# Mutating an antibody Fv against ferredoxin

Target, ferredoxin: MADKADKVPENVPGPYYVDEECIACGICIETAPENFKMNEDGSKAYVYRQPETDEEIDTCEDALAECPVDAIGNDG

Starting Fv, with VH and VL each numbered sequentially: VH: QVQLQQSGSELVRPGASVKLSCKASGYTFTNGFMHWVKQRPGQGLEWIGTIFARDGETYYDEKFKNKATLTVDTSSSTAFMQLSSLTSEDSAVYFCTRLVRDPGTRHWYLYWGQGTLVTVSA VL: QAVVTQESALTTSPGETVTLTCRSSTGDSKVLGLVNWVQEKPDHFFTGLIGDASNRFPGVPARFSGSLIGHKAALTITGAQTEDESVYFCALPYKMKWVFGGGTKLTVL

Predicted structure:
Amino acid sequence: MADKADKVPENVPGPYYVDEECIACGICIETAPENFKMNEDGSKAYVYRQPETDEEIDTCEDALAECPVDAIGNDG
Amino acid sequence: QVQLQQSGSELVRPGASVKLSCKASGYTFTNGFMHWVKQRPGQGLEWIGTIFARDGETYYDEKFKNKATLTVDTSSSTAFMQLSSLTSEDSAVYFCTRLVRDPGTRHWYLYWGQGTLVTVSA
Amino acid sequence: QAVVTQESALTTSPGETVTLTCRSSTGDSKVLGLVNWVQEKPDHFFTGLIGDASNRFPGVPARFSGSLIGHKAALTITGAQTEDESVYFCALPYKMKWVFGGGTKLTVL
């Protein structure tokens, strides 16, 4: 379970976020490219746009479920 | 089915440049990172860098920042790697690789191109 | 900087079971869930065997299996065959990179 107290600073406000446990594997970006991207130095992924459609919510939930280090939350 | 088709072998002179290609099929090209890997004879595998096909963002291993340039052409589903200022240390087989989620199993698989041999000869 | 460690060489015989291991220096066993195993055949021909630590690529023989054992990934060949003589690499995603082990040379005699 991701920890909203440890959100990476680049996340835009909203329910979805990436926390500091991220290993920058890129899976969430491939799964939900409309919502996740890599920060400038490639060290963490982050949410750059919150999902607006049901389809985007579904792909964000997929990204959350697939994160190998459980670094993605939806309780932000 | 996922396929990564690489360009043919290259015989080049020291100091020249070469541009290798990797044509992808069987998946959505734009939603993935294309990685490039170097293998010298009898050596292990070295990660060179990656490019996200959707926006062209690149990330390089420090060792290769001034050696390799990664680009994509989304209209042809092709990734490219240009190697510059070639020396004998650049003689190797170069692979493109890509992690792809199989829609049937929903598991992630790392697919490989067949490799491109680059030989740098004086 | 992550380091991935494999046995350098193993020897087995036809019909025997052999297990190759893959360990990450990061110590985080969760990252092993994306481990891929790849076989290098002659002339630098690489073919995927296992994705997501335990899932065979389509068409890979059932004698190949992947698992996680503690903080290691394992590739097991149950009933090794002479054509399994190859170099096997594990690959681990970390910090935008695929980090490769040094490869295990398997000899089948």

Every structure and binding outcome described here is a computational prediction, not a measurement.

1. Would mutating VH asparagine 31 to aspartate and VH tyrosine 59 to arginine likely compromise the binder's hold on the target? Unlikely; the predicted hold stays about the same. VH Arg59 keeps the tyrosine's packing against target Met38 and exchanges the Gly42 contact for hydrogen bonds to the Asn39 and Glu40 backbone, apparently an even trade. VH Asp31 only grazes the target. The starting sequence remains the working design.

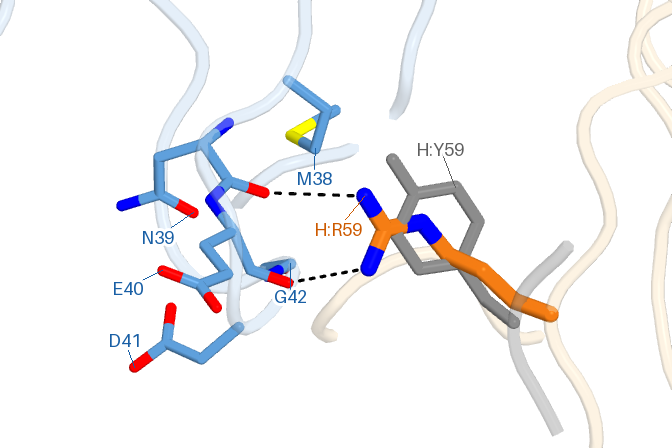
VH tyrosine 59 (gray) to arginine (orange), with target Met38, Asn39, Glu40 and Gly42 in blue. Throughout, dashed lines are the polar contacts of just the one model drawn; the text counts only contacts that most of the models share.

2. Is VH asparagine 31 to aspartate alone expected to enhance or reduce affinity? It is expected to do neither, and is not kept. Either side chain merely brushes target Glu30 and Pro33, probably too lightly for the added charge to matter.

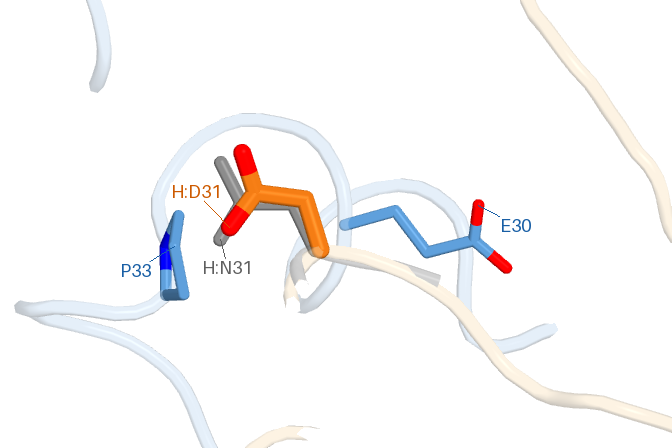
VH asparagine 31 to aspartate, beside target Glu30 and Pro33.

3. What's the binding verdict on VL serine 54 to threonine? Indifferent: no real change is predicted. Neither residue makes lasting contact with the target, so the extra methyl group presumably has nothing to engage. Serine stays.

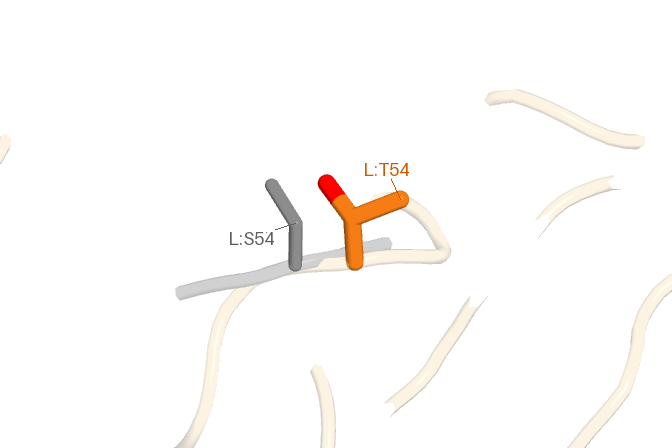
VL serine 54 to threonine, with no target residue near enough to show.

4. What's the binding outcome of VH phenylalanine 33 to leucine with VH leucine 99 to isoleucine? A predicted reduction, so both are dropped. VH Phe33 rests against target Gly26, Ile29 and Glu30, and VH Leu99 against target Ile27, whereas their replacements only skim the surface. VL Tyr94 also loses target Ile23. The lost packing seems to outweigh a new salt bridge from VH Arg98 to target Glu30.

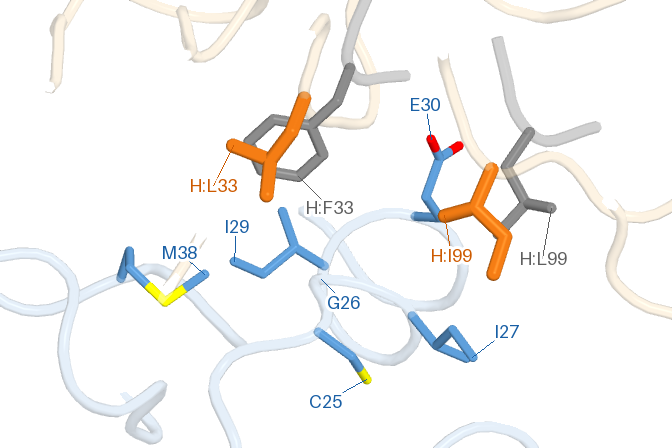
VH phenylalanine 33 to leucine and leucine 99 to isoleucine, near target Gly26, Ile27, Ile29 and Glu30.

5. Does VH arginine 98 to tryptophan leave binding increased, decreased or unchanged? Decreased, by prediction, and arginine stays. Its glancing contact with target Glu30 disappears, although VH Phe33 gains a backbone hydrogen bond to that glutamate. These contacts hardly explain the decline; removing a positive charge near an acidic surface may contribute.

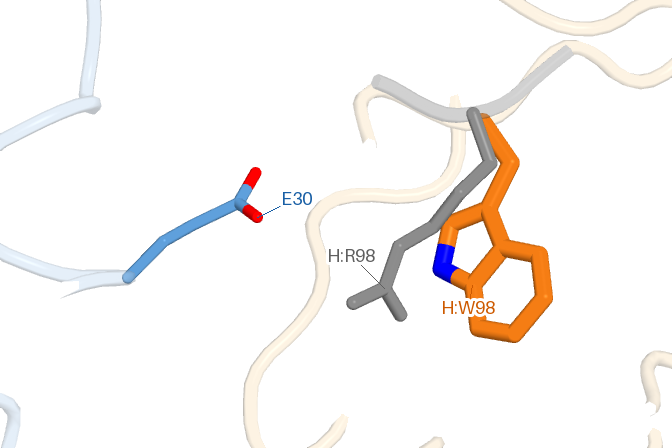
VH arginine 98 to tryptophan, with target Glu30.

6. Would VH tryptophan 108 to arginine likely loosen the binder's hold? Unlikely; the hold is predicted to tighten. Tryptophan lies against target Ile27 and Glu30. Arginine keeps the Ile27 contact while adding a hydrogen bond to target Thr31 and a salt bridge to Glu66, so its hydrocarbon stem and charged tip appear to suit this mixed surface. Nearby, the VH Phe33 backbone bonds to target Glu30, while VH Leu99 loses its packing against target Ile27. VH Arg108 enters the working design.

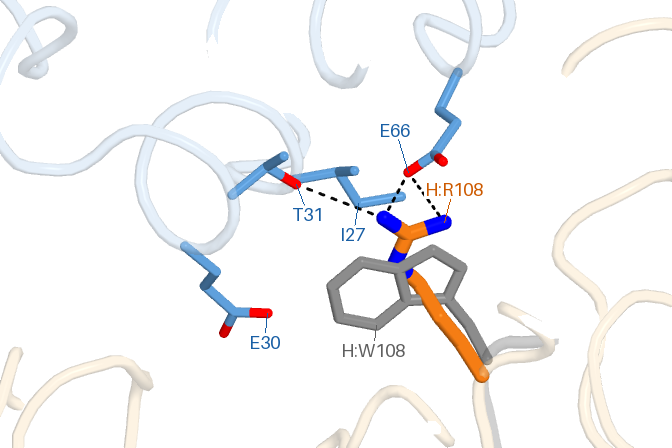
VH tryptophan 108 to arginine, among target Ile27, Glu30, Thr31 and Glu66.

7. Is VL valine 31 to isoleucine expected to be affinity-enhancing or affinity-reducing? Neither is expected. Both branched side chains sit against target Ile23, and the extra carbon seems to add nothing useful. Valine stays.

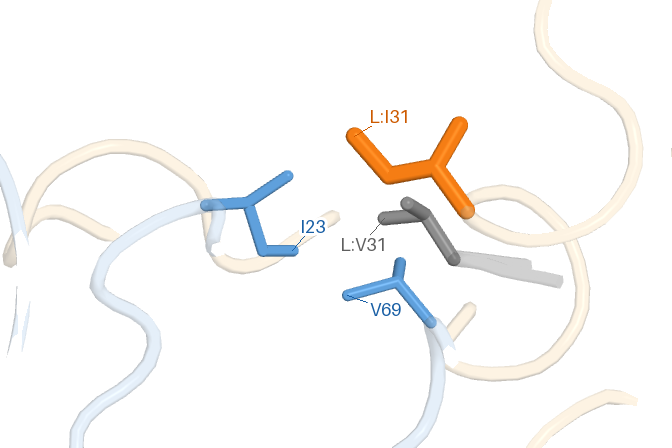
VL valine 31 to isoleucine, near target Ile23 and Val69.

8. What's the verdict on VL lysine 30 to threonine plus VL lysine 95 to glycine? Unfavorable: predicted binding is weaker. VL Thr30 still meets target Val69 but lacks the salt bridge to Asp70, while VL Gly95 preserves the backbone hydrogen bond with target Ile23. VL Val31 and Leu34 lose packing, and VL Met96 loses its backbone bond to target Ala24. Lost charge and a more flexible loop could both matter. The lysines stay.

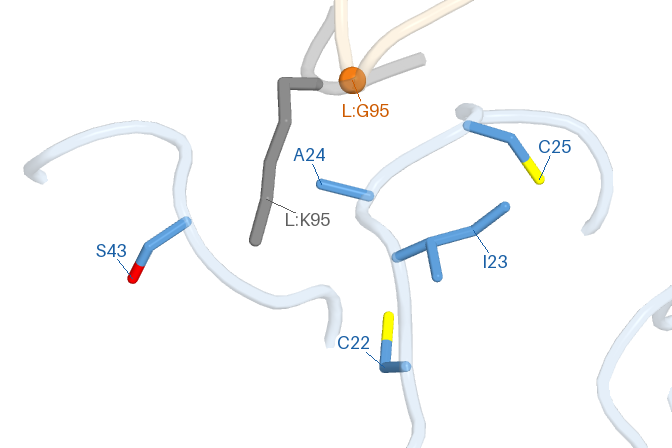
VL lysine 95 to glycine, with target Ile23, Ala24 and Ser43.

9. What's the binding outcome of VL tyrosine 94 to phenylalanine? No meaningful shift is predicted, and tyrosine stays. Either ring leans on target Ile23, suggesting that the hydroxyl is dispensable. Target Ile27 swaps VL Leu34 for VH Leu99 as a packing partner.

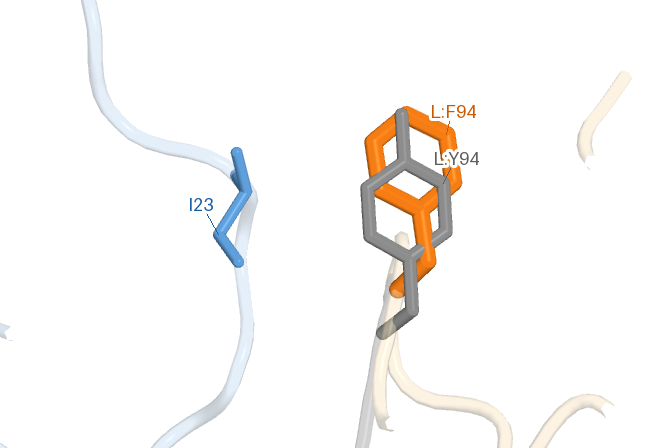
VL tyrosine 94 to phenylalanine, beside target Ile23.

10. With VH phenylalanine 52 to asparagine and VL tyrosine 94 to leucine, is binding increased, decreased or unchanged? Computed binding is decreased, and neither is kept. VH Phe52 covers target Ile29, Glu30 and Pro33, but the small, polar asparagine makes no stable contact. The backbone bond from VH Phe33 to target Glu30 also goes. Since VL Leu94 still reaches target Ile23, the missing VH ring is the likelier cause, though this trial does not isolate it.

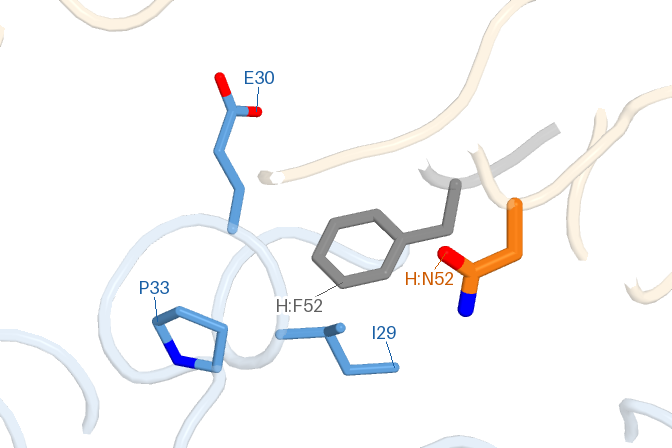
VH phenylalanine 52 to asparagine, with target Ile29, Glu30 and Pro33.

11. Would VL leucine 34 to isoleucine likely compromise the hold on ferredoxin? Unlikely; the modelled hold tightens. Both isomers contact target Ile27 and Pro68. Elsewhere, VH Arg106 gains packing against target Glu66 and VL Met96 loses target Gly42. The different branching may fit better, but the contacts offer no clear explanation. VL Ile34 joins the working design.

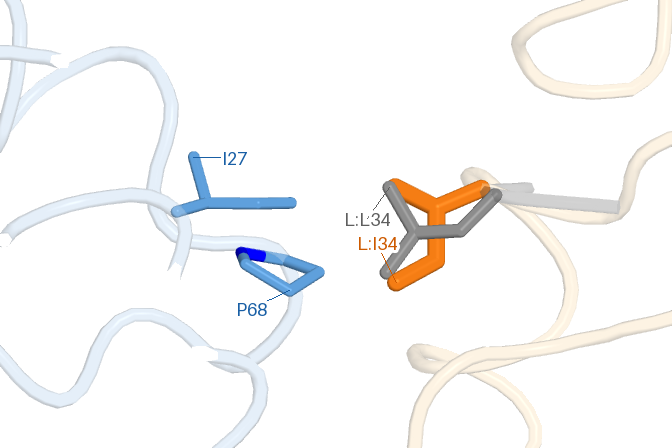
VL leucine 34 to isoleucine, beside target Ile27 and Pro68.

12. Are VH asparagine 31 to arginine and VH phenylalanine 33 to serine together expected to enhance or reduce affinity? They are expected to reduce it sharply, and are dropped. VH Arg31 hydrogen-bonds to the target Thr31 backbone, and VH Ser33 to target Glu30. However, the ring's packing across target Gly26, Ile29 and Glu30 vanishes, VH Phe52 loses target Glu30 and Pro33, and VH Arg108 loses its bond to target Thr31. The new polar contacts seem poor compensation for aromatic coverage.

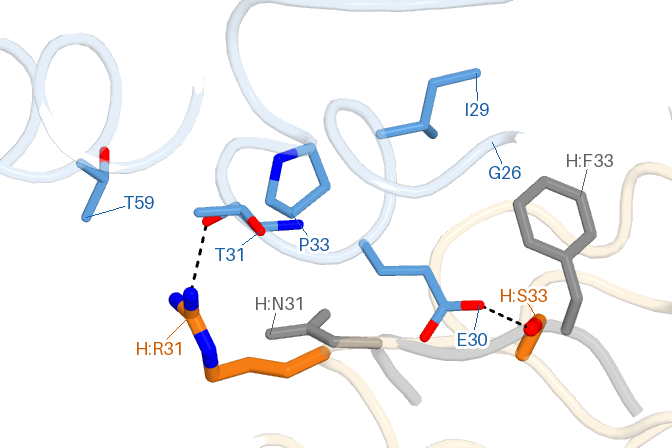
VH asparagine 31 to arginine and phenylalanine 33 to serine, near target Gly26, Ile29, Glu30 and Thr31.

13. What's the binding verdict on VH tyrosine 59 to valine with VH arginine 106 to isoleucine? Strongly unfavorable: much weaker binding is predicted, so neither is kept. Both shorter side chains fall out of steady contact, giving up the tyrosine's packing against target Met38 and the arginine's contacts with target Glu66 and Asp62. VH Arg101 also releases Asp62, and the loss of salt bridges to that aspartate plausibly contributes.

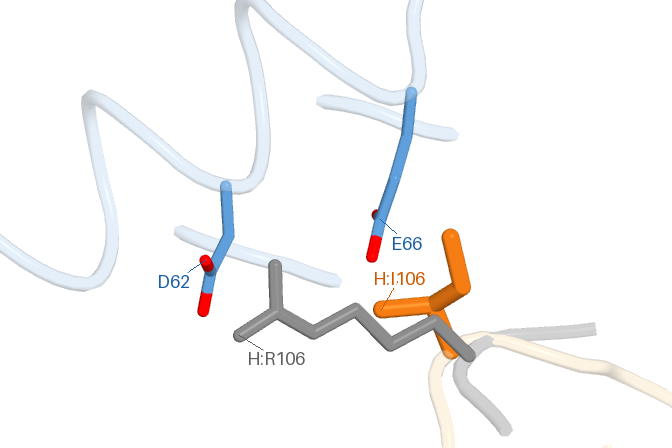
VH arginine 106 to isoleucine, with target Asp62 and Glu66.

14. What's the outcome of VL lysine 30 to serine plus VL lysine 95 to tryptophan? A large predicted reduction in binding, so the lysines stay. VL Ser30 keeps target Val69 but forfeits the Asp70 salt bridge. VL Trp95 keeps the backbone bond with target Ile23 but loses the bond to Ser43, and the VH arginines rearrange, with Arg101 losing its bridge to target Asp62. Any relief from removing a positive charge near target Lys44 appears insufficient.

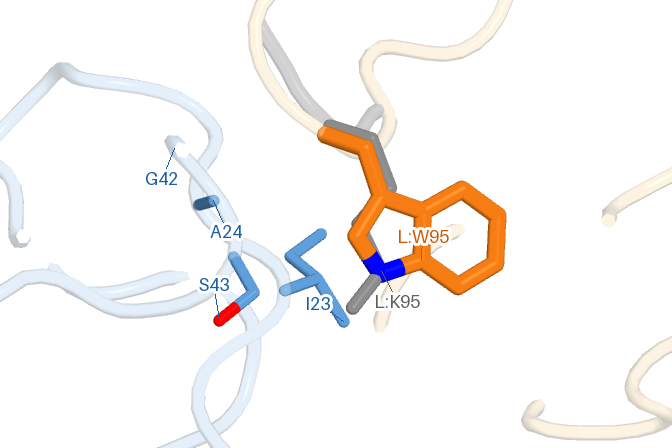
VL lysine 95 to tryptophan, near target Ile23, Ala24, Gly42 and Ser43.

15. Does VH leucine 99 to phenylalanine increase binding, decrease it or leave it unchanged? A decrease is predicted, and leucine stays. Both residues contact target Ile27. VH Tyr59 gains target Gly42, but VH Phe52 and Arg106 lose packing against target Glu30 and Glu66, respectively. The bulkier ring may nudge the surrounding interface out of place.

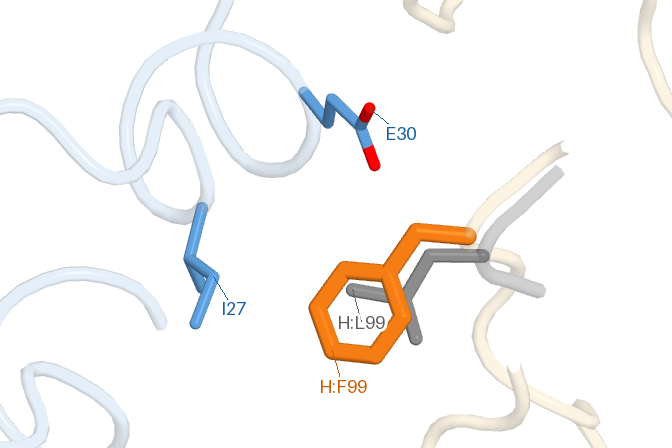
VH leucine 99 to phenylalanine, beside target Ile27 and Glu30.

16. Would VH phenylalanine 33 to tryptophan with VH phenylalanine 52 to tyrosine likely weaken the binder's hold? Unlikely; a tighter hold is predicted, in a shifted pose. VH Trp33 retains only the packing against target Ile29, while VH Tyr52 lies against target Pro33 and Glu34 and hydrogen-bonds to the latter. VH His35 gains a hydrogen bond to target Glu30, and VH Glu57 a salt bridge to target Lys37. These gains apparently outweigh lost packing, including that of VH Tyr59 against target Met38. Both mutations enter the working design, and neither can be credited alone.

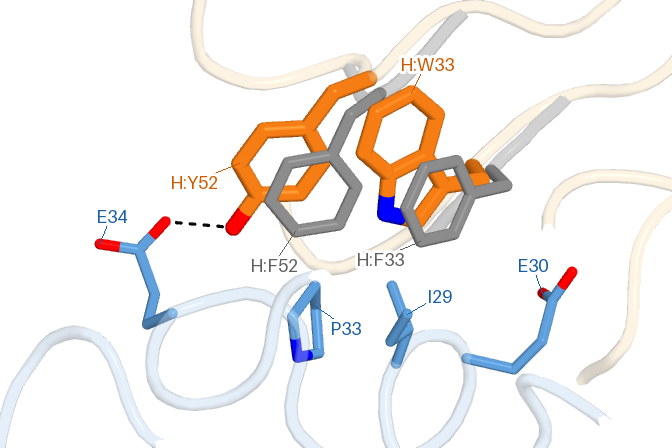
VH phenylalanine 33 to tryptophan and phenylalanine 52 to tyrosine, with the old binder laid onto the new pose beside target Ile29, Glu30, Pro33 and Glu34.

17. Is VH arginine 101 to tyrosine expected to raise or lower affinity? It is expected to lower it greatly, so arginine stays. Tyrosine still touches target Asp62 and hydrogen-bonds to it, but cannot replace the salt bridges to Asp62 and Glu66, suggesting that charge matters here. VH Tyr52 also loses target Glu34 and VL Trp98 loses target Ile27, although VH Trp33 gains target Glu30.

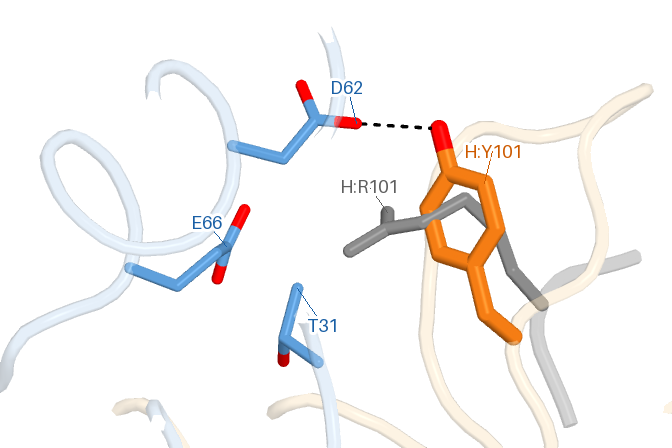
VH arginine 101 to tyrosine, with target Thr31, Asp62 and Glu66.

The best design overall carries VH Trp33, Tyr52 and Arg108 together with VL Ile34. Its interface is confidently modelled, and it is predicted to bind far better than the starting Fv.

Final sequence: VH: QVQLQQSGSELVRPGASVKLSCKASGYTFTNGWMHWVKQRPGQGLEWIGTIYARDGETYYDEKFKNKATLTVDTSSSTAFMQLSSLTSEDSAVYFCTRLVRDPGTRHRYLYWGQGTLVTVSA VL: QAVVTQESALTTSPGETVTLTCRSSTGDSKVLGIVNWVQEKPDHFFTGLIGDASNRFPGVPARFSGSLIGHKAALTITGAQTEDESVYFCALPYKMKWVFGGGTKLTVL

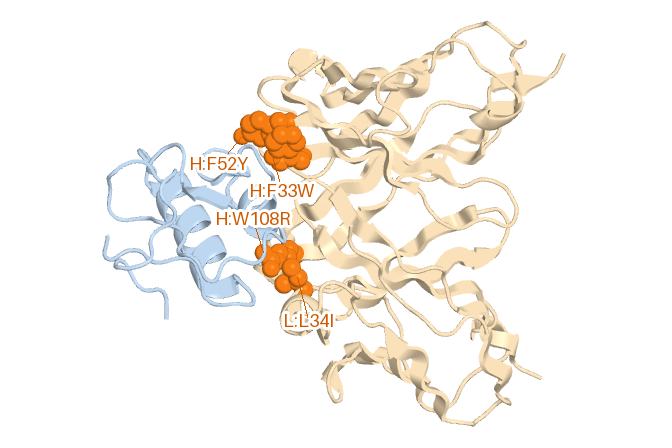
The final complex, with ferredoxin pale blue, the binder pale orange and the mutated side chains as orange spheres.

Against this target, the predictions favor positive charge facing Asp62 and Glu66, supplied by arginines at VH 101, 106 and 108. Along target Ile29 to Glu34, they favor aromatic rings at VH 33 and 52, with tryptophan and tyrosine the best pair tried. Polar partners surround these rings: VH His35 for target Glu30, VH Arg54 for target Glu34 and VH Glu57 for target Lys37.

Around target Ile27, the preference is for aliphatic side chains, isoleucine at VL 34 and leucine at VH 99. VL Val31 covers target Ile23, while VL Tyr94 and Lys95 pair backbone to backbone with target Cys25 and Ala24.

The predictions disfavor shrinking the VH aromatics, replacing the VH arginines with neutral residues, placing a bulky ring at VH 99 and removing VL Lys30 and Lys95 together. Several of these warnings rest on paired mutations, so the share of each position remains uncertain.